Q: The target is Pal, the bacterial peptidoglycan-associated lipoprotein: MVYFAYDKSIITTAFGEVIQKNYEWITENPDVQIQLEGHCDERGTNEYNLALGERRAKAVFDYLISLGASPSQFSLVSFGEERPADQGSNEVAWRKNRRVEFTRL

The starting binder is a nanobody: EVQLVESGGGLVQPGGSLRLSCTTSTSLFSIIAMGWYRQAPGKQRELVASIIDSGFTNYADSMKGRFTISRDNARNTVFLEMNNLTTEDTAVYYCNALVLPRGEPMKNYWGQGTQVTVSS

Predicted starting complex, target first:
């Protein structure tokens, strides 16, 4: 998983390494389709968080393409705030929710 | 709904060149990635070249130095310049566009394909 700061879609160096490892596996498995799922914590409107999740998924996609991945191997979707990893209303929960998931289809 | 129309395919001798074009029915600004793929008979479709909305380009290793992808946003067109063609480049070439609609999963659109035949 790739995690984000509040209201951000910036890929940090640490999460660049996570993406690199996923890239390596993805190129070794060219027949696999990967869904990049953008997620947010609950703060803000559903519409705002849907767009933020799209930007997060897009940022991870662009990073993978810059490494050499084939665009057609990916699907992108945003769930906004609707699929929390942790339903709490605190920073511990919100930190877990600000993420992009890699799901094998 | 996005439509993609390829053109520029045809018959060419080994060592020759072709320029493929793919015109979209929507602005290239709304498309997050475009690419050219090819499929020879009995083989899997393979990436030839891709370009994302930032302008970053990728090429399959066997195409490096011979093929160039580019785009013209004003004409909603993506090009593939192919040089030093060999018989192994014979295939149907497909344009691909990836669109991320608000609130929906990414949509993947394909053109009808244009035949490239390299033969003496």
């Amino acid at each position: 998983m790739v995690y984000f700061a509040y209201d951000k879609s910036i890929i940090t160096t640490a999460f660049g390494e996570v993406i690199q490892k996923n890239y390596e596996w993805i190129t070794e498995n060219p027949d696999v389709q990967i869904q990049l799922e953008g997620h947010c914590d609950e703060r803000g409107t559903n519409e705002y968080n849907l767009a933020l999740g799209e930007r997060r998924a897009k940022a991870v996609f662009d990073y993978l393409i810059s490494l050499g991945a084939s665009p057609s191997q990916f699907s992108l979707v945003s769930f906004g705030e609707e699929r929390p990893a942790d339903q709490g209303s605190n920073e511990v929960a919100w930190r877990k929710n600000r993420r992009v998931e890699f799901t094998r289809l | 709904e996005v439509q993609l129309v390829e053109s520029g395919g045809g018959l060419v001798q080994p060592g020759g060149s072709l320029r493929l074009s793919c015109t979209t029915s929507t602005s290239l600004f709304s498309i997050i990635a475009m690419g050219w793929y090819r499929q020879a008979p009995g083989k899997q479709r393979e990436l030839v070249a891709s370009i994302i909305d930032s302008g970053f380009t990728n090429y399959a290793d066997s195409m490096k130095g011979r093929f160039t992808i580019s785009r013209d946003n004003a004409r909603n067109t993506v090009f593939l310049e192919m040089n030093n063609l060999t018989t192994e480049d014979t295939a149907v070439y497909y344009c691909n566009a990836l669109v991320l609609p608000r609130g929906e999963p990414m949509k993947n659109y394909w053109g009808q394909g244009t035949q490239v035949t390299v033969s003496s």

Where do they meet?

A: On a helix of Pal running through Glu54, Lys58, Phe61 and Ile65, the turn around Pro71, and a strand containing Leu76. The nanobody's CDR1 and CDR2 face the helix, CDR3 reaches the strand, and framework Tyr37 hydrogen-bonds to Pal's Ser70 and Ser72. Numbering is sequential along each chain, not an antibody scheme. All structures and effects here are model predictions, untested by experiment.

Q: Each step alters the incumbent, the best nanobody so far. The first is N58D/L100V/R102G. Asn58 hydrogen-bonds to Pal's Ile65 backbone, Leu100 lies against its Glu54 and Leu76, and Arg102 forms a salt bridge with that Glu54. Is the variant predicted to bind less well?

A: Yes, far less well, so it is dropped. No reliable bound structure emerges. Losing the salt bridge, shrinking a hydrophobic side chain and adding negative charge could each contribute.

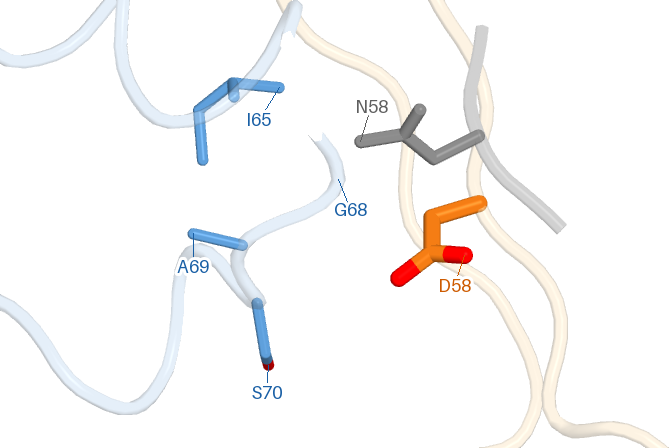
N58D beside Pal's Ile65, Gly68, Ala69 and Ser70, with the old side chain gray, the new one orange and target residues blue. These views use one predicted model apiece and draw its polar contacts as dashes; the text follows the consensus of the predictions, so the two can differ.

Q: In CDR1, Ala33 rests on Pal's Phe61. Classify the predicted effect of A33I on binding as increased, decreased or unchanged.

A: Greatly decreased, and the incumbent stays. The model cannot place the variant with confidence. Isoleucine is bulkier and branches close to the backbone, so it probably crowds a snug spot.

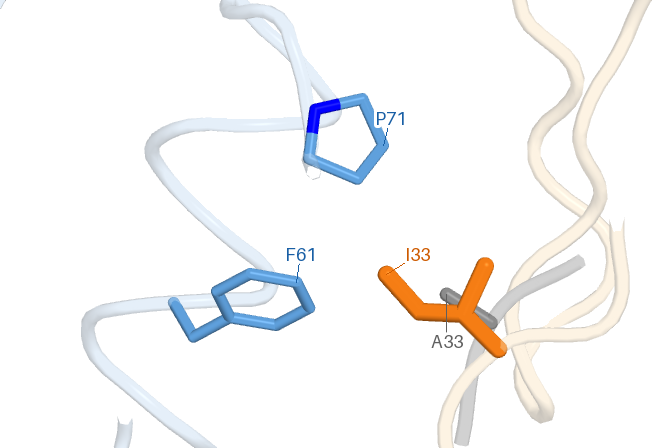
A33I with Pal's Phe61 and Pro71.

Q: Phe56 in CDR2 leans on Pal's Ser66. How would you characterise the impact of F56G on the modelled bound state?

A: It is essentially unaltered, and the substitution is not kept. Gly56 has no lasting contact, while framework Leu47 gains one with Pal's Pro71. An aromatic ring against a small polar residue apparently contributes little.

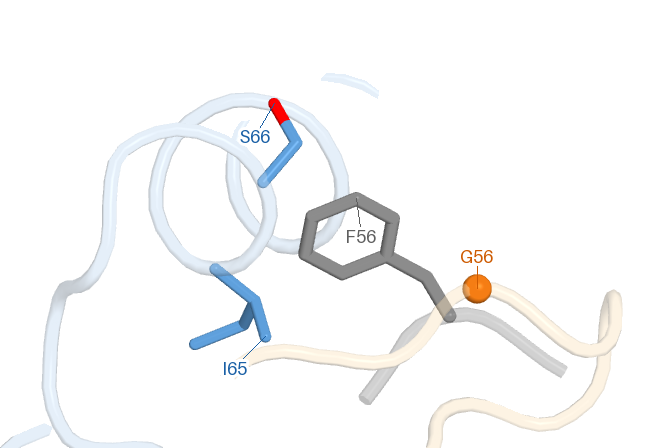
F56G near Pal's Ile65 and Ser66.

Q: Next is A33V/G103L/P105G. Ala33 touches Pal's Phe61, the backbone of Gly103 hydrogen-bonds to its Glu54, and Pro105 sits on its Val77. Does this strengthen or weaken the predicted complex?

A: It weakens it severely and is discarded. No convincing arrangement remains. Valine branches as isoleucine does, but replacing a glycine and a proline could also reshape CDR3.

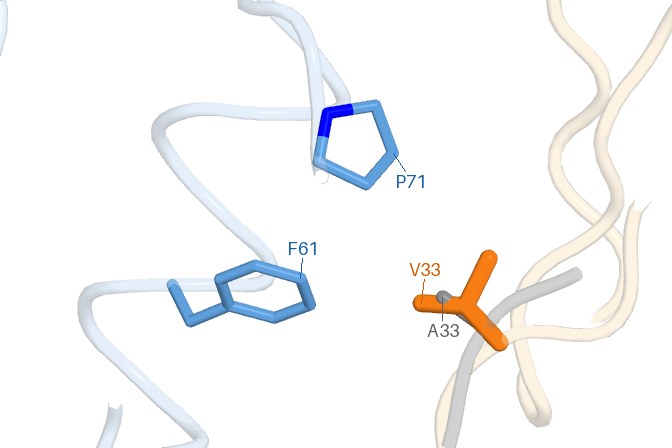
A33V with Pal's Phe61 and Pro71.

Q: In CDR3, Leu98 contacts Pal's Phe61 and Pro71, Glu104 grazes its Leu76, and Pro105 meets its Val77. What's L98A/E104Q/P105R likely to do to binding?

A: Likely enhance it, making this the incumbent. Arg105 keeps the Val77 contact and hydrogen-bonds to Pal's Gln35, while Gln104 stays marginal. Ala98 loses contact, but the nanobody's Ala33 now reaches Pro71, and its Met106 reaches Phe61 and Phe74. Repacking and the new bond may both help, though no substitution is isolated.

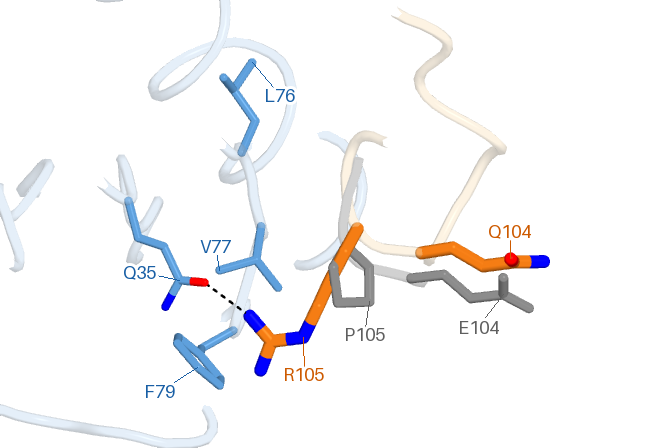
P105R and E104Q with Pal's Gln35, Leu76, Val77 and Phe79.

Q: Now A33L/D53E/N58S. Ala33 contacts Pal's Phe61 and Pro71, Asp53 pairs with its Lys58 close to the like-charged Asp62, and Asn58 at present only brushes the region around its Ile65. Is predicted binding poorer than the incumbent's?

A: Yes, poorer, so the incumbent holds. Leu33 keeps both partners, Glu53 keeps the salt bridge, and Ser58 hardly touches Pal. However, the nanobody's Tyr37 loses its hydrogen bonds to Ser70 and Ser72. Extra bulk may shift the framework away.

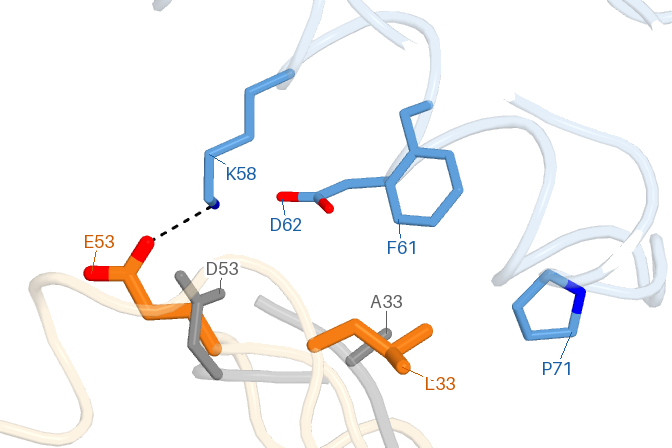
A33L and D53E with Pal's Lys58, Phe61, Asp62 and Pro71.

Q: Leu100 currently rests on Pal's Leu76. Does L100F leave predicted binding increased, decreased or unchanged?

A: Increased, and it is carried forward. Phe100 spans Pal's Glu54, Leu76 and Val77. This lone substitution earns the credit, probably because a broad ring covers more of the surface between helix and strand.

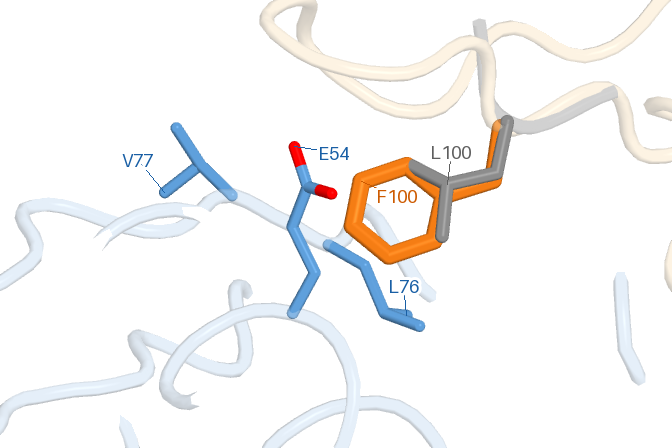
L100F with Pal's Glu54, Leu76 and Val77.

Q: Phe29 and Met34 in CDR1 have no stable contact with Pal, and Phe56 touches its Ser66. How does F29S/M34V/F56K affect the modelled bound state?

A: It is stabilised, giving a new incumbent. Lys56 still lies against Ser66, and the nanobody's Asn58 gains a hydrogen bond to that serine's backbone. A polar side chain may suit this edge, but Ser29 and Val34, still out of contact, could act indirectly.

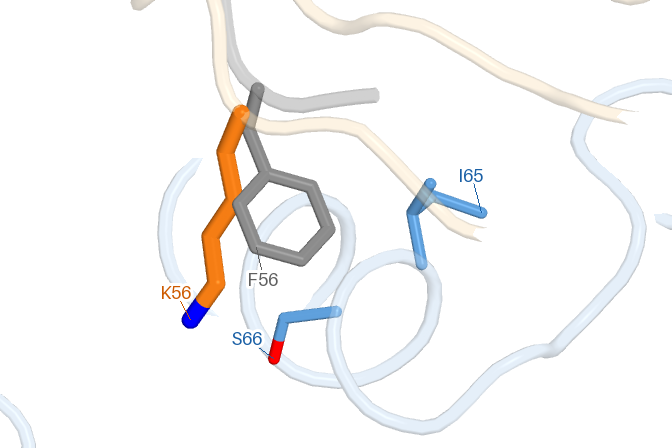
F56K near Pal's Ile65 and Ser66.

Q: Consider I32F/I52N/N58E. Ile32 sits against Pal's Lys58 and Phe61, Ile52 against its Asp62 and Ile65, and Asn58 bonds to its Ser66 backbone. Is the predicted complex stronger or weaker?

A: Much weaker, with no dependable docking, so nothing is kept. Both isoleucines cover the helix, and enlarging one while making the other polar plausibly spoils the fit. The added charge may also matter.

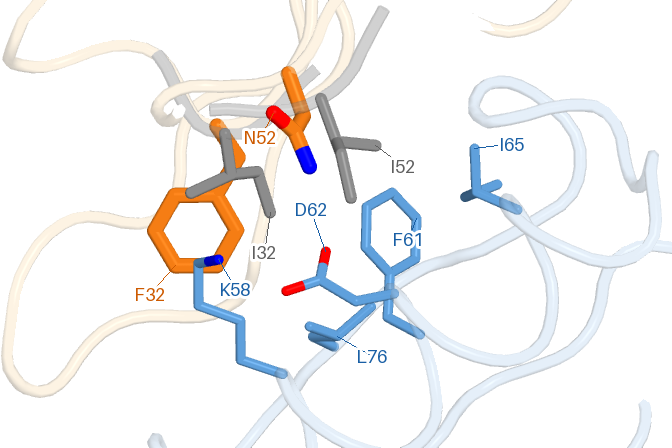
I32F and I52N with Pal's Lys58, Phe61, Asp62, Ile65 and Leu76.

Q: Ser50 touches Pal's Pro71, Gln104 skims its Glu54 and Leu76, and Asn108 contacts its Ser72 and hydrogen-bonds to its Phe74 backbone. What's S50K/Q104R/N108Q likely to do to binding?

A: Likely diminish it sharply, so it is set aside. The model finds no trustworthy complex. A long, charged lysine where a small residue meets proline is one suspect, though the others are not cleared.

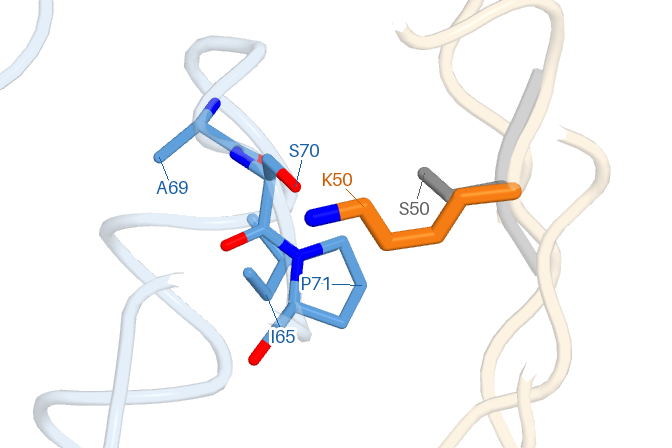
S50K, with the variant laid onto the earlier design's pose, beside Pal's Ile65, Ala69, Ser70 and Pro71.

Q: Then D53Y/K56T/N108D. Asp53 pairs with Pal's Lys58, Lys56 touches its Ser66, and Asn108 meets its Ser72 and Phe74. Is this variant expected to bind less well?

A: Yes, far less well, and the incumbent remains. Tyr53 trades the salt bridge for packing and a hydrogen bond to the Lys58 backbone. Thr56 keeps Ser66, Asp108 only grazes Ser72, and the nanobody's Met106 leaves Pal's Phe61 and Phe74. New CDR2 hydrogen bonds, to Asp62 and Gly68, apparently cannot offset the lost charge pair and hydrophobic contacts.

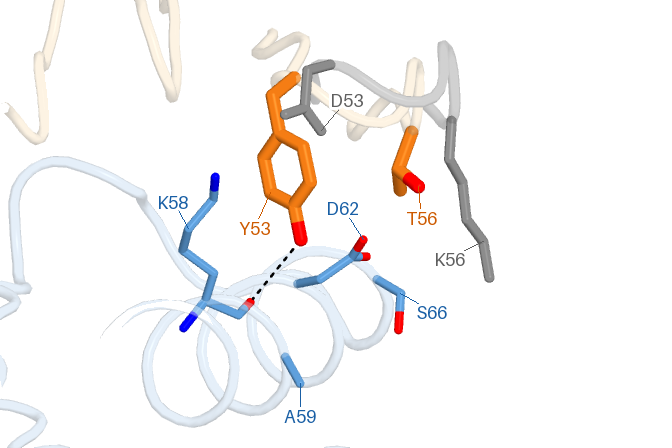
D53Y and K56T with Pal's Lys58, Ala59, Asp62 and Ser66.

Q: The nanobody's Asn58 bonds to Pal's Ser66 backbone. How would you classify the predicted effect of N58Y on binding?

A: About unchanged, so asparagine stays. Tyr58 gives up the hydrogen bond and lies against Pal's Leu67 and Gly68, seemingly an even exchange.

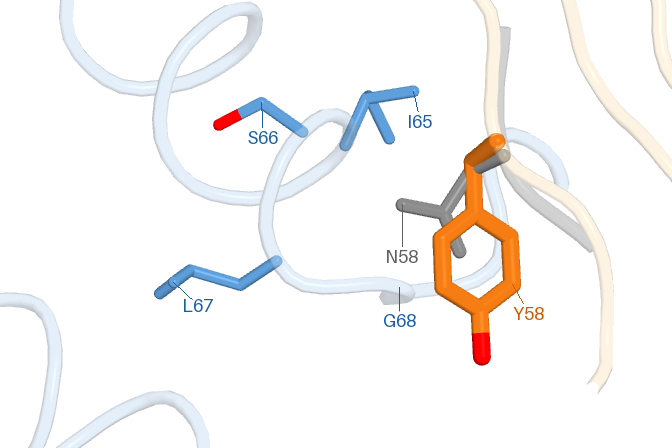
N58Y with Pal's Ile65, Ser66, Leu67 and Gly68.

Q: Asp53 pairs with Pal's Lys58, Phe100 covers its Glu54, Leu76 and Val77, and Arg105 contacts its Gln35 and Val77. What impact does D53E/F100A/R105L have on the modelled bound state?

A: It is strongly destabilised, and the variant is dropped. Glu53 preserves the salt bridge, but Ala100 makes no steady contact and Leu105 retains only Val77. The nanobody's Tyr37 also stops packing against Ser72. Given the earlier gain from phenylalanine, removing that ring is probably part of the cost.

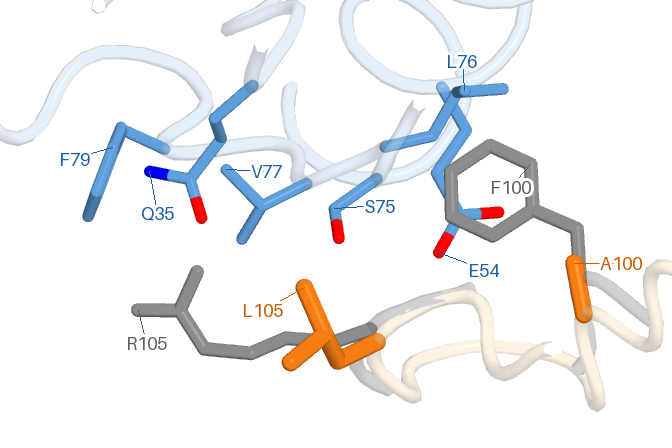
R105L and F100A with Pal's Gln35, Glu54, Ser75, Leu76, Val77 and Phe79.

Q: Next, I52F/G103E/R105M. Ile52 contacts Pal's Asp62 and Ile65, Gly103 bonds to its Glu54, and Arg105 meets its Gln35 and Val77. Does this strengthen or weaken the computed complex?

A: It weakens it greatly and is not adopted. No bound structure is credible. Glu103 could repel Glu54, Phe52 could crowd the helix, and methionine cannot copy arginine's hydrogen bonding.

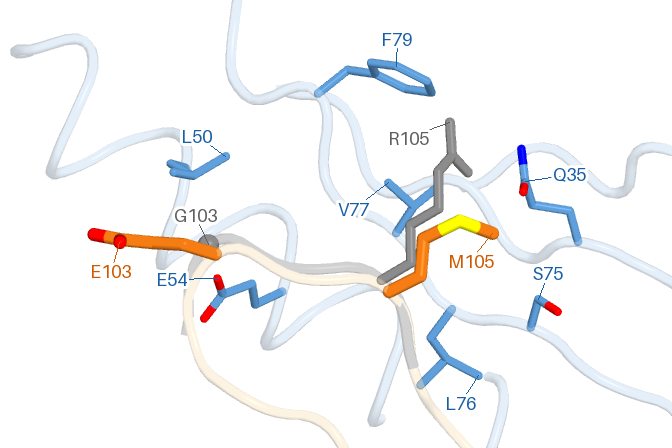
R105M and G103E with Pal's Gln35, Leu50, Glu54, Ser75, Leu76, Val77 and Phe79.

Q: Ser50 touches Pal's Pro71, Lys56 its Ser66, and Asn108 its Ser72 and Phe74, while Arg102 contacts its Ala51 and pairs with its Glu54. What's S50A/K56N/R102H/N108T likely to do to binding?

A: Likely enhance it, and it becomes the incumbent. Ala50 keeps Pro71, and Asn56 hydrogen-bonds to Ser66. His102 lies against Pal's Leu50, Ala51 and Glu54, with a hydrogen bond replacing the salt bridge. The nanobody's Asn58 moves its backbone bonding from Ser66 to Ile65 and Ala69. Together these gains seem to outweigh the loss of contact at Thr108.

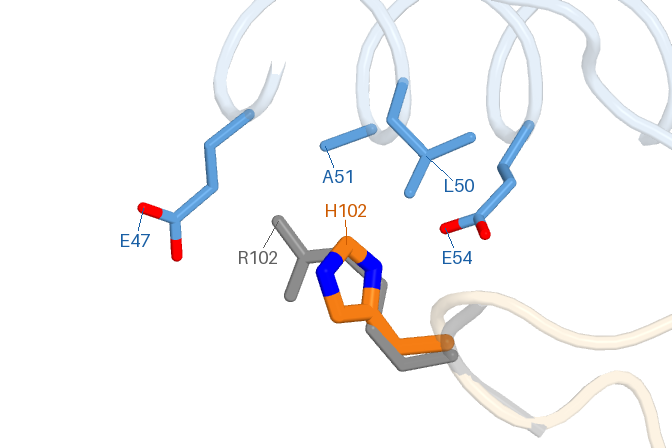
R102H with Pal's Glu47, Leu50, Ala51 and Glu54.

Q: Now I52E/D53E/F100L/G103S. Ile52 contacts Pal's Asp62 and Ile65, Asp53 its Lys58, Phe100 its Glu54, Leu76 and Val77, and Gly103 its Glu54. Is predicted binding poorer?

A: Yes, much poorer, so the incumbent stands. The variant has no well-defined position on Pal. Glu52 would bring negative charge beside Asp62, and Leu100 reverses a favourable substitution, although the other changes may contribute.

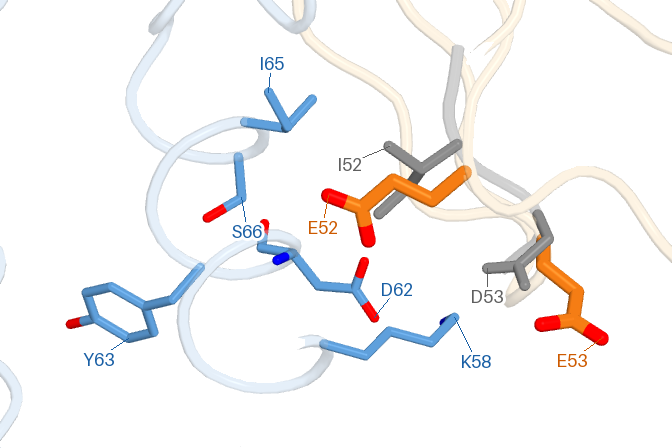
I52E and D53E with Pal's Lys58, Asp62, Tyr63, Ile65 and Ser66.

Q: Ile32 contacts Pal's Lys58 and Phe61, Ile52 its Asp62 and Ile65, His102 its Leu50, Ala51 and Glu54, and Gly103 that same Glu54. Classify the predicted effect of I32Y/I52K/H102Y/G103H on binding.

A: Greatly decreased, and it is discarded. Again no reliable complex forms. Lysine might have paired with Asp62, but every replacement is larger, so crowding along the helix is plausible.

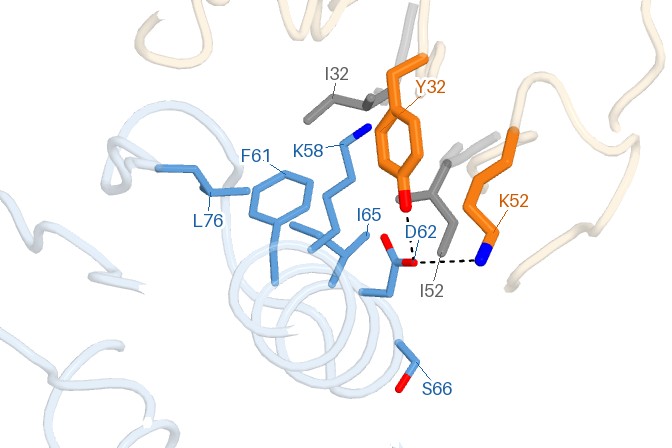
I32Y and I52K with Pal's Lys58, Phe61, Asp62, Ile65, Ser66 and Leu76.

Q: Which design is best overall?

A: The one completed by S50A/K56N/R102H/N108T: EVQLVESGGGLVQPGGSLRLSCTTSTSLSSIIAVGWYRQAPGKQRELVAAIIDSGNTNYADSMKGRFTISRDNARNTVFLEMNNLTTEDTAVYYCNAAVFPHGQRMKTYWGQGTQVTVSS

Relative to the start it carries F29S/M34V/S50A/F56N/L98A/L100F/R102H/E104Q/P105R/N108T. It is predicted to bind far better, with a confidently modelled interface.

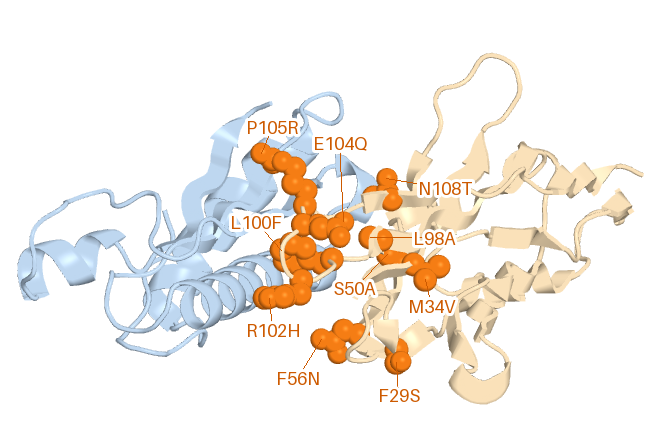
The whole final complex, with Pal pale blue, the nanobody pale orange and side chains that differ from the start as orange spheres.

Q: What does Pal want from a binder?

A: The predictions favour small residues, Ala33 and Ala50, against Pal's Phe61 and Pro71, with Ile32 and Ile52 covering the helix, Asp53 pairing with Lys58, and Tyr37 bonding to Ser70 and Ser72. In CDR3 they favour an aromatic Phe100 over Leu76 and Val77, His102 and Gly103 at Glu54, Arg105 reaching Gln35, and Met106 against Phe61, its backbone bonded to Leu76. The nanobody's positions 56 and 58 are more tolerant, with asparagines there supplying hydrogen bonds.

They disfavour bulk at position 33, shrinking Phe100, a long charged residue at 50, and replacing Ile32, Ile52, Asp53 or Gly103. The preferences at 33 and 100 are firmest, because single substitutions support them. The other warnings come from combined changes and are less certain.